Substitutions in a nanobody against a Cytophagales sorting domain

The target is the secretion system C-terminal sorting domain-containing protein from a Cytophagales bacterium.

Target sequence: MGPCGSNGSARGIHFEEFAEDLQFTLFPNPAHDLVSLEIANPTSAAYTLTIMGMDGRTIETVVVNASEGSARVQQSISLQALSPGLYFINVTSGKQTLSQMVVKE

Starting nanobody, numbered sequentially along the chain: QVQLQESGGGLVQAGGSLRLSCAASGNISLFKYAGWYRQAPGKEREFVAAIDLGGNAVYADSVKGRFTISRDNAKNTVYLQMNSLKPEDTAVYYCASGFDGYWGQGTQVTVSS

The two are predicted to dock like this:
């Protein structure tokens, strides 16, 4: 049984899980007038946040900058102008995009 | 072209239960975000419940604890179990595919006192 490449042949570099996939959290959900967005271990200098309706139509766009070396990006998002209902927060960084549901009460 | 078909509506007495179904067909193989809305006469359409592909659900406060949304991904179908129904739940219930903008034609739910 010969050694096949699974023995960590990549010297000098640990395989850390780079933040290769965009992830974020929204809280509270449901929210009343304000929802907080958080990205842990940001991998980009900037993120574009888009509030979208049920049909994917853009309602509002916010650009959030990550300070160099920051462990987290935090952004409060106002829902005060929106009717109660289901919305989506779409976050884009480079070519990565992730959407999550948020309910406005 | 996607079609959403609701079923399971009807007349029920207060305190009763109904189960709504929404089957998706056409070029959509999965609901990424599926939801239920309702509209009573003379009122704006309002959110009821939604579920994402992973099964995480969100509910309007007015239905929490009484309604349960669920999904069967193999059947491309979403369900709304409605328990402890009240006359205030009387409405046309619409299934929706969120982010995609597809809506069903609606199914009438009538809760008599």
């Amino acid at each position: 049984m010969g050694p096949c490449g699974s023995n960590g042949s990549a010297r000098g570099i640990h395989f850390e899980e780079f933040a290769e996939d965009l992830q974020f959290t929204l809280f509270p959900n449901p929210a009343h007038d304000l929802v907080s967005l958080e990205i842990a271990n940001p991998t980009s200098a900037a993120y574009t946040l888009t509030i979208m309706g049920m049909d994917g139509r853009t309602i509002e766009t916010v650009v959030v900058n990550a300070s160099e070396g920051s462990a987290r990006v935090q952004q409060s998002i106002s829902l005060q102008a929106l009717s109660p209902g289901l919305y989506f927060i779409n976050v884009t960084s480079g070519k990565q995009t992730l959407s999550q549901m948020v309910v406005k009460e | 072209q996607v079609q959403l078909q609701e079923s399971g509506g009807g007349l029920v007495q207060a305190g009763g239960s109904l189960r709504l179904s929404c089957a998706a067909s056409g070029n959509i193989s999965l609901f990424k975000y599926a939801g239920w809305y309702r509209q009573a006469p003379g009122k704006e359409r309002e959110f009821v419940a939604a579920i994402d592909l992973g099964g995480n659900a969100v509910y309007a406060d007015s239905v929490k604890g009484r309604f349960t949304i669920s999904r069967d991904n193999a059947k491309n179908t979403v369900y709304l179990q409605m328990n402890s129904l009240k006359p205030e739940d009387t409405a046309v219930y619409y299934c929706a595919s969120g982010f995609d903008g597809y809506w069903g034609q609606g199914t009438q739910v009538t809760v008599s006192s």

All structures and outcomes here are computed predictions, with no binding measurements behind them.

1. The starting nanobody is the first reference. S97Y replaces a small CDR3 serine that only grazes target M54. The substitution is predicted to be strongly deleterious, and no reliable binding pose emerges. A tyrosine ring probably needs more room than this position offers.

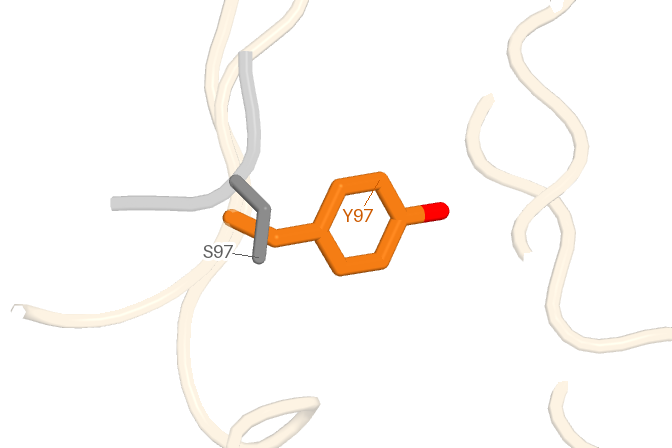
Close-up of S97Y with the old side chain gray and the new one orange; target residues, blue in these views, are too distant to appear here. Dashes in these pictures mark polar contacts in a single prediction; some don't hold up in repeat predictions, and the text doesn't count them.

2. I51F puts an aromatic ring in CDR2, where the isoleucine makes marginal contact with target M101. The predicted effect is severely deleterious, leaving the complex without a dependable model. So faint a contact explains little, but I51 may support the loop's own structure in a way that phenylalanine cannot.

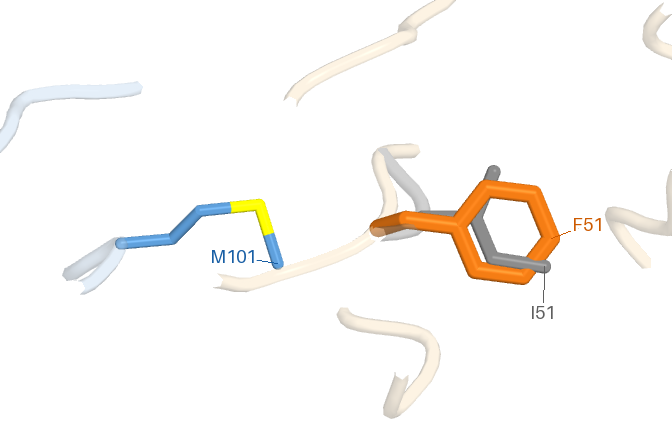
I51F near target M101, with the variant laid onto the earlier design's pose.

3. This step combines A50G, D52N and S97N. In CDR2, A50 rests against target L86 and D52 against target M101, while S97 in CDR3 brushes target M54. Together they are predicted to be strongly deleterious, with no trustworthy pose. Losing the alanine's methyl group or the aspartate's charge could matter, but the effects cannot be separated.

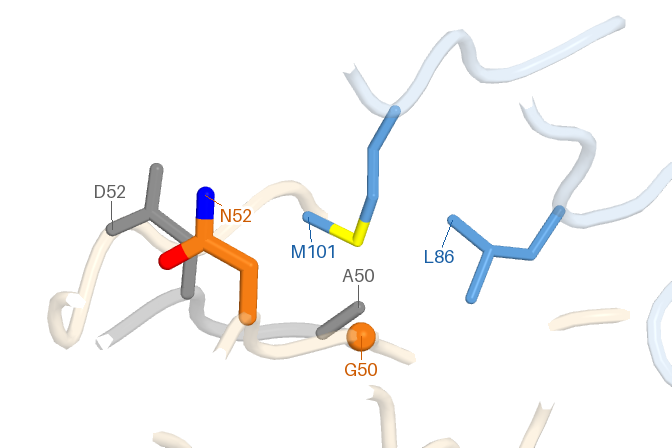
A50G and D52N beside target L86 and M101.

4. Y33I changes a CDR1 tyrosine that lies against target F88 and M101 and hydrogen-bonds to the backbone of target S99. The prediction is deleterious, and the variant has no convincing pose. Isoleucine lacks both the ring and the hydroxyl, though this result does not show that either is required.

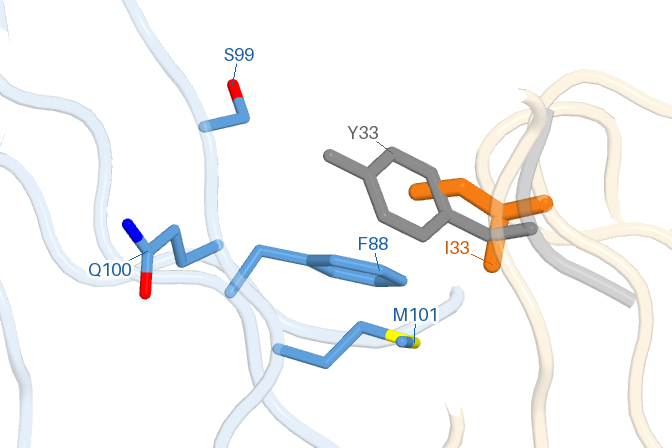
Y33I with target F88, S99, Q100 and M101.

5. Y33F, Y59F and G98A are made together. Y33 has the contacts just described, Y59 in CDR2 skims target P30, and G98 in CDR3 barely reaches target M54 and F88. The combination is predicted to be beneficial and becomes the reference. F33 gives up the hydrogen bond but packs against target F88, S99 and M101, while F59 remains peripheral. A98 now presses on target M54 and F88, and binder V58 loses its packing with target N29 and P30. The added methyl at 98 plausibly fills a hydrophobic gap, although no substitution can be credited individually.

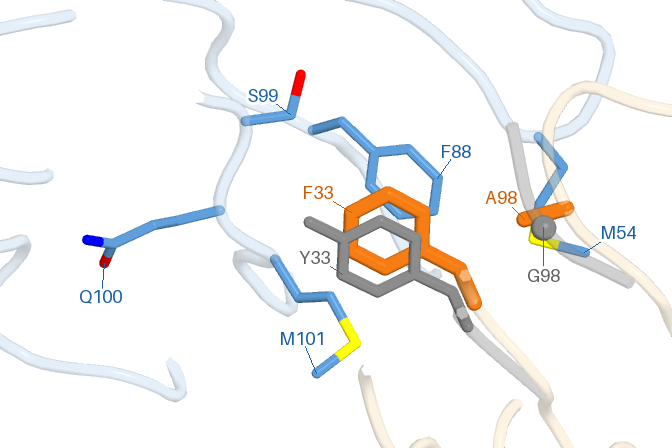
Y33F and G98A among target M54, F88, S99, Q100 and M101.

6. A98L enlarges the CDR3 alanine that meets target M54 and F88. It is predicted to be deleterious. Leucine keeps the contact with target F88 but loses target M54, and binder A50 comes away from target L86. Its branched side chain may fit awkwardly enough to disturb nearby packing.

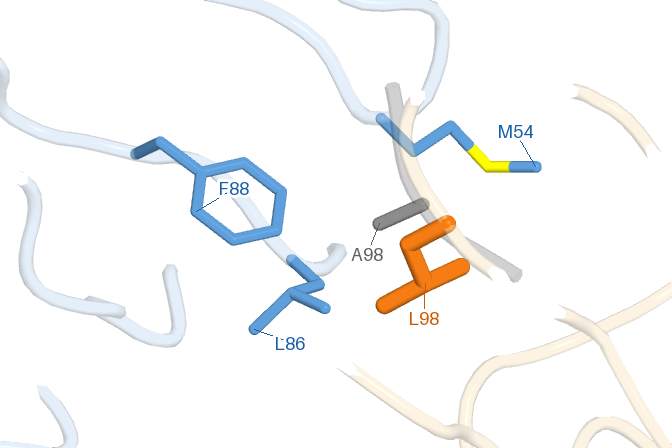
A98L with target M54, L86 and F88.

7. A98M tries an unbranched side chain at the same site, again replacing the alanine against target M54 and F88. The predicted effect is neutral, so the reference keeps A98. Methionine holds both partners and reaches target L86, while binder A50 loses its own contact with that leucine. Flexibility may let methionine fit where leucine struggles, but it seems only to trade one contact for another.

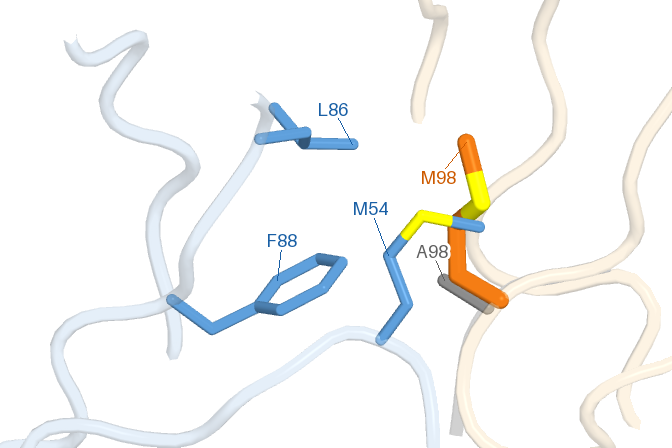
A98M with target M54, L86 and F88.

8. Next come F33W, D52W and F99M. Binder F33 touches target F88, S99 and M101, and binder D52 touches target M101. In CDR3, F99 packs against target M52, G56 and F88, and its backbone hydrogen-bonds to that of target M54. The set is predicted to be highly deleterious and yields no credible complex. The tryptophans may crowd the area around target M101, and removing the ring at 99 may add to the cost.

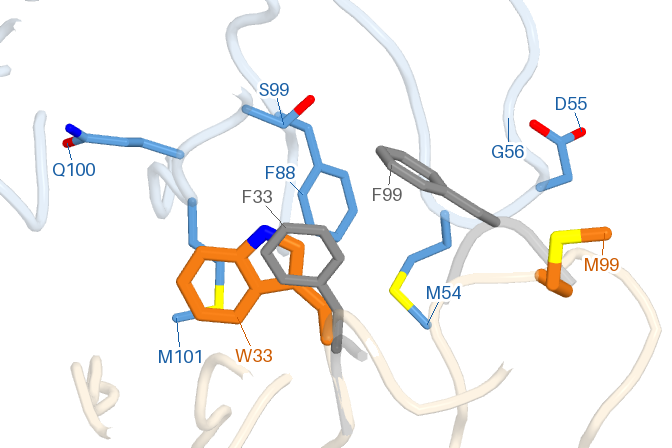
F33W and F99M, laid onto the earlier design's pose, near target M54, G56, F88, S99 and M101.

9. A50V adds bulk to the CDR2 alanine that sits on target L86. This substitution is predicted to be deleterious. Valine retains target L86 and gains target M101, while binder V58 exchanges target M101 for target P30. The larger side chain appears to displace its neighbor, so a new hydrophobic contact need not mean a better fit.

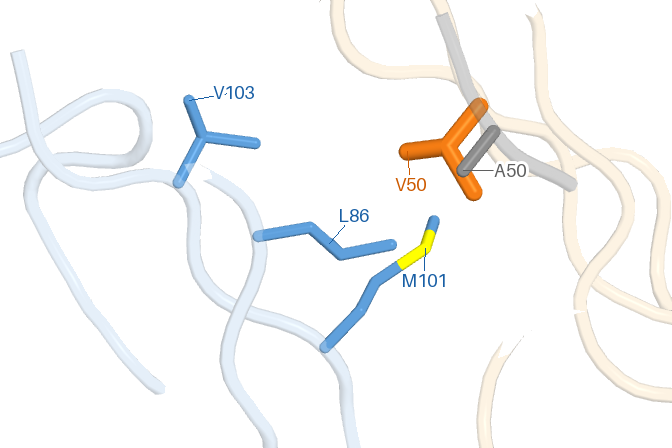
A50V beside target L86, M101 and V103.

10. F33W is now tested alone, replacing the phenylalanine that lies on target F88, S99 and M101. A strongly deleterious effect is predicted, with no reliable pose. The indole ring is probably too large for the site, and it could by itself account for the result of step 8.

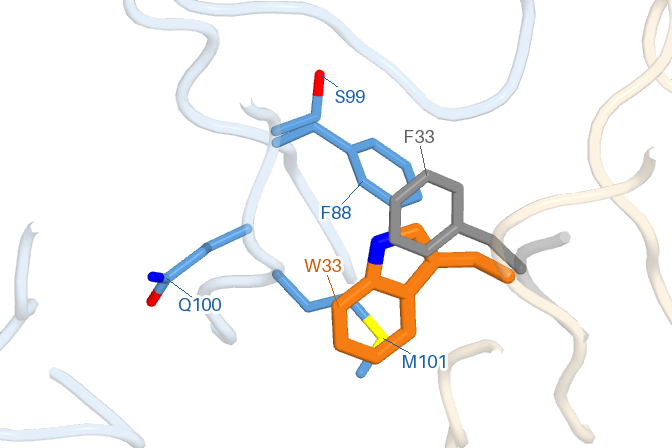
F33W, laid onto the earlier design's pose, with target F88, S99, Q100 and M101.

11. This step joins F33Y, I51Y and D100S. Binder F33 packs against target F88, S99 and M101, whereas I51 only skims target M101 and D100, in CDR3, only skims target M54. The trio is predicted to be severely deleterious, and its placement on the target is unresolved. Tyrosine at 33 was compatible with the starting pose, so suspicion falls more on the ring at 51, in line with step 2.

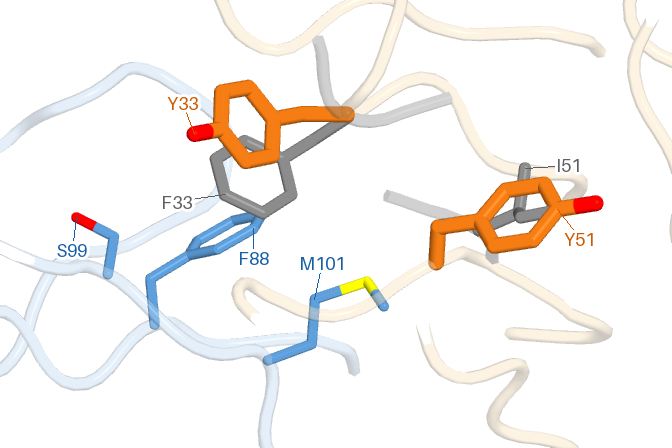
F33Y and I51Y, laid onto the earlier design's pose, near target F88, S99 and M101.

12. N56R, A98N and F99Y change CDR2 and CDR3 together. Binder N56 lightly touches target M101, A98 meets target M54 and F88, and F99 lies against target M52, G56 and F88 while pairing with the backbone of target M54. The prediction is strongly deleterious, without a dependable pose. Polar groups at 98 and 99 may suit this greasy patch poorly, though the arginine could also contribute.

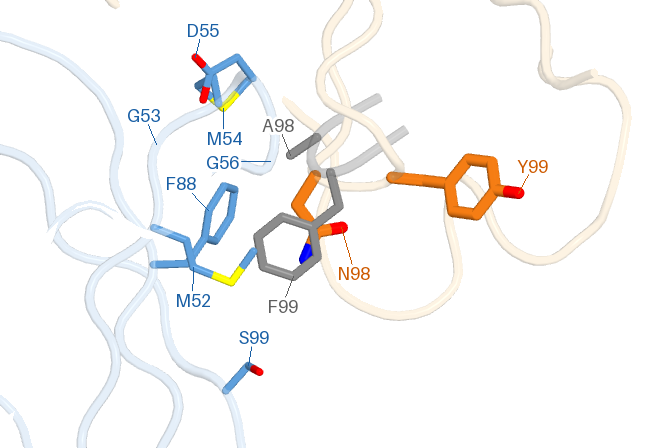
F99Y and A98N with target residues including M52, M54, G56 and F88.

13. A50D, I51F and G101S are combined. Binder A50 rests on target L86, while I51 has only faint contact with target M101, as does G101 in CDR3 with target M54. These substitutions are predicted to be highly deleterious, and no convincing complex forms in the model. I51F was already damaging alone, and burying a carboxylate against a leucine is probably costly too. The effect of G101S remains unknown.

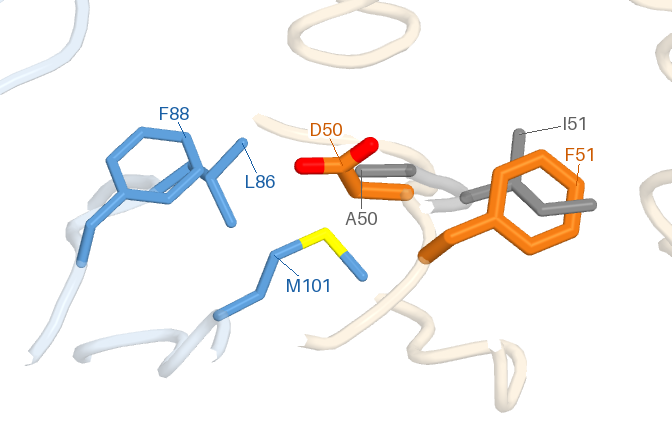
A50D and I51F, laid onto the earlier design's pose, near target L86, F88 and M101.

14. A50L places leucine where the binder's alanine meets target L86. It is predicted to be strongly deleterious, with no trustworthy pose. Alanine, valine and leucine fare progressively worse here, which suggests a tight space with room for little more than a methyl group.

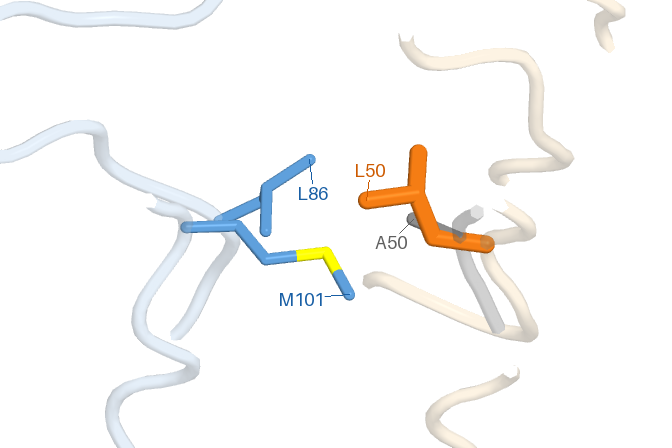
A50L beside target L86 and M101.

15. D52V swaps the CDR2 aspartate lying against target M101 for a hydrophobic residue. The predicted outcome is severely deleterious. The nanobody shifts, bringing V52 onto target P30 and V103. Binder N56 and V58 also meet target P30, framework F47 trades target L86 for target P84, and F33 leaves target F88 and S99. The aspartate may help hold the original orientation, and the new contacts do not appear to compensate for leaving the hydrophobic center of the site.

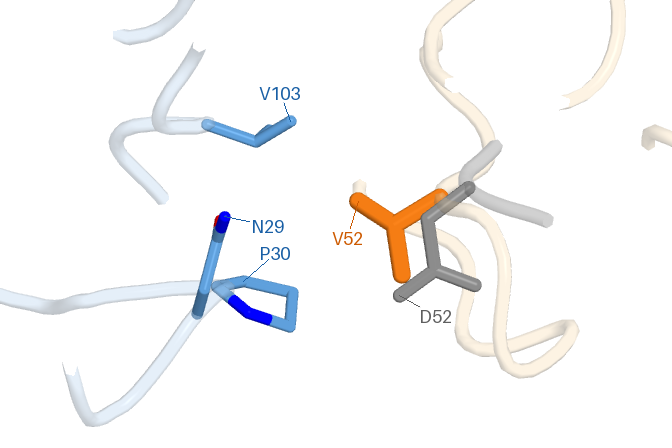
D52V with target N29, P30 and V103, showing the old binder laid onto the new pose.

16. D100S is tested alone, replacing the CDR3 aspartate that grazes target M54. It is predicted to be beneficial, and serine is carried into the new reference. S100 is just as peripheral, and framework Y37 loses its packing with target M54, so the contacts do not explain the gain. Removing a charge near a hydrophobic patch may help. In step 11, any such benefit was evidently masked by the accompanying substitutions.

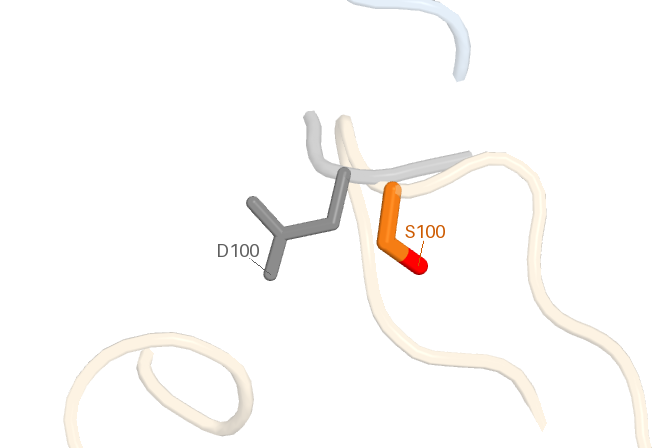
Close-up of D100S, with no target residue near enough to be drawn.

17. F33V shrinks the CDR1 residue that spans target F88, S99 and M101. The substitution is predicted to be beneficial and joins the reference. Valine packs only against target F88, while framework D61 gains contact with target P30. A compact side chain may let the nanobody settle differently, and a ring is evidently not essential. The contacts do not explain why the similar isoleucine fared poorly in step 4, although that substitution was made in a different background.

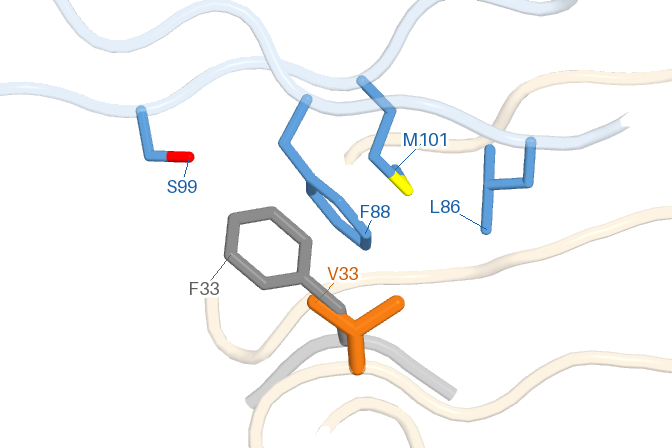
F33V with target L86, F88, S99 and M101.

18. G54N, A57S and A98L are introduced together. In CDR2, G54 has no consistent contact with the target and A57 just reaches target M101, while A98 in CDR3 packs against target M54 and F88. The combination is predicted to be strongly deleterious and gives no reliable pose. A98L was unfavorable alone in step 6, and replacing the flexible glycine may strain CDR2, but their shares cannot be assigned.

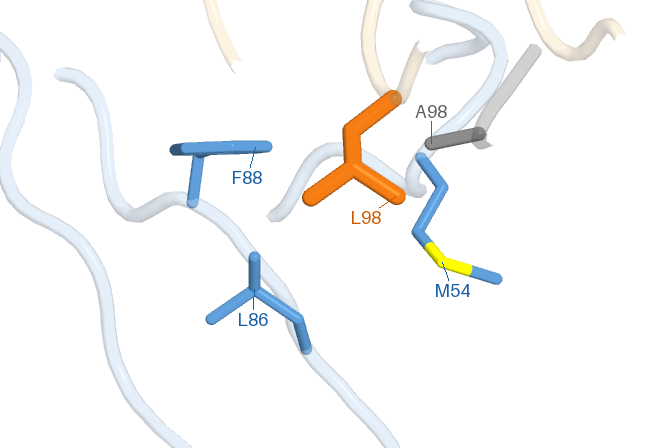
A98L with target M54, L86 and F88.

The best design overall is the reference from step 17, carrying Y33V, Y59F, G98A and D100S. It is predicted to be far better than the starting nanobody, and its interface is modelled with confidence.

Final sequence: QVQLQESGGGLVQAGGSLRLSCAASGNISLFKVAGWYRQAPGKEREFVAAIDLGGNAVFADSVKGRFTISRDNAKNTVYLQMNSLKPEDTAVYYCASAFSGYWGQGTQVTVSS

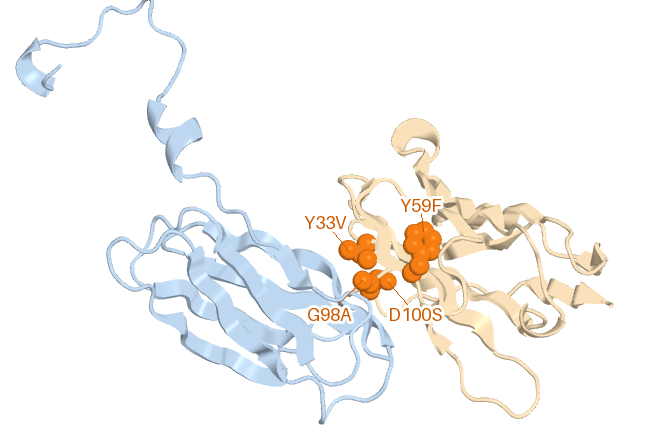
The whole final complex, with the target pale blue, the binder pale orange and the side chains that differ from the start as orange spheres.

Against this target, the predictions favor closely fitted, mostly hydrophobic side chains over the patch formed by target M52, M54, L86, F88, M101 and V103. In CDR3, binder F99 covers target M52, G56 and F88 and pairs with the backbone of target M54, while A98 tucks against target M54 and F88. Methionine is tolerated at binder position 98, and F99 was never changed alone. Binder V33 meets target F88, A50 meets target L86, D52 meets target M101, and V58 covers target M101 and V103.

The nanobody's framework also carries the modelled interface. Its Y37 again packs against target M54 in the final design and hydrogen-bonds to the backbone of target L86, and its F47 lies on target L86 and V103. At the edge, binder K64 bonds to the backbone of target N29. Binder D61 touches target P30 and makes a backbone hydrogen bond with target E105, despite their like charges. None of these framework positions was varied.

On the binder, the predictions favor valine at 33, alanine at 50 and 98, isoleucine at 51, aspartate at 52, and serine at 97 and 100. They argue against tryptophan at 33, added bulk at 50, aromatic rings at 51 or 97, valine at 52 and leucine at 98. Overall, they favor small side chains that preserve the existing fit over larger ones that reach for extra contacts.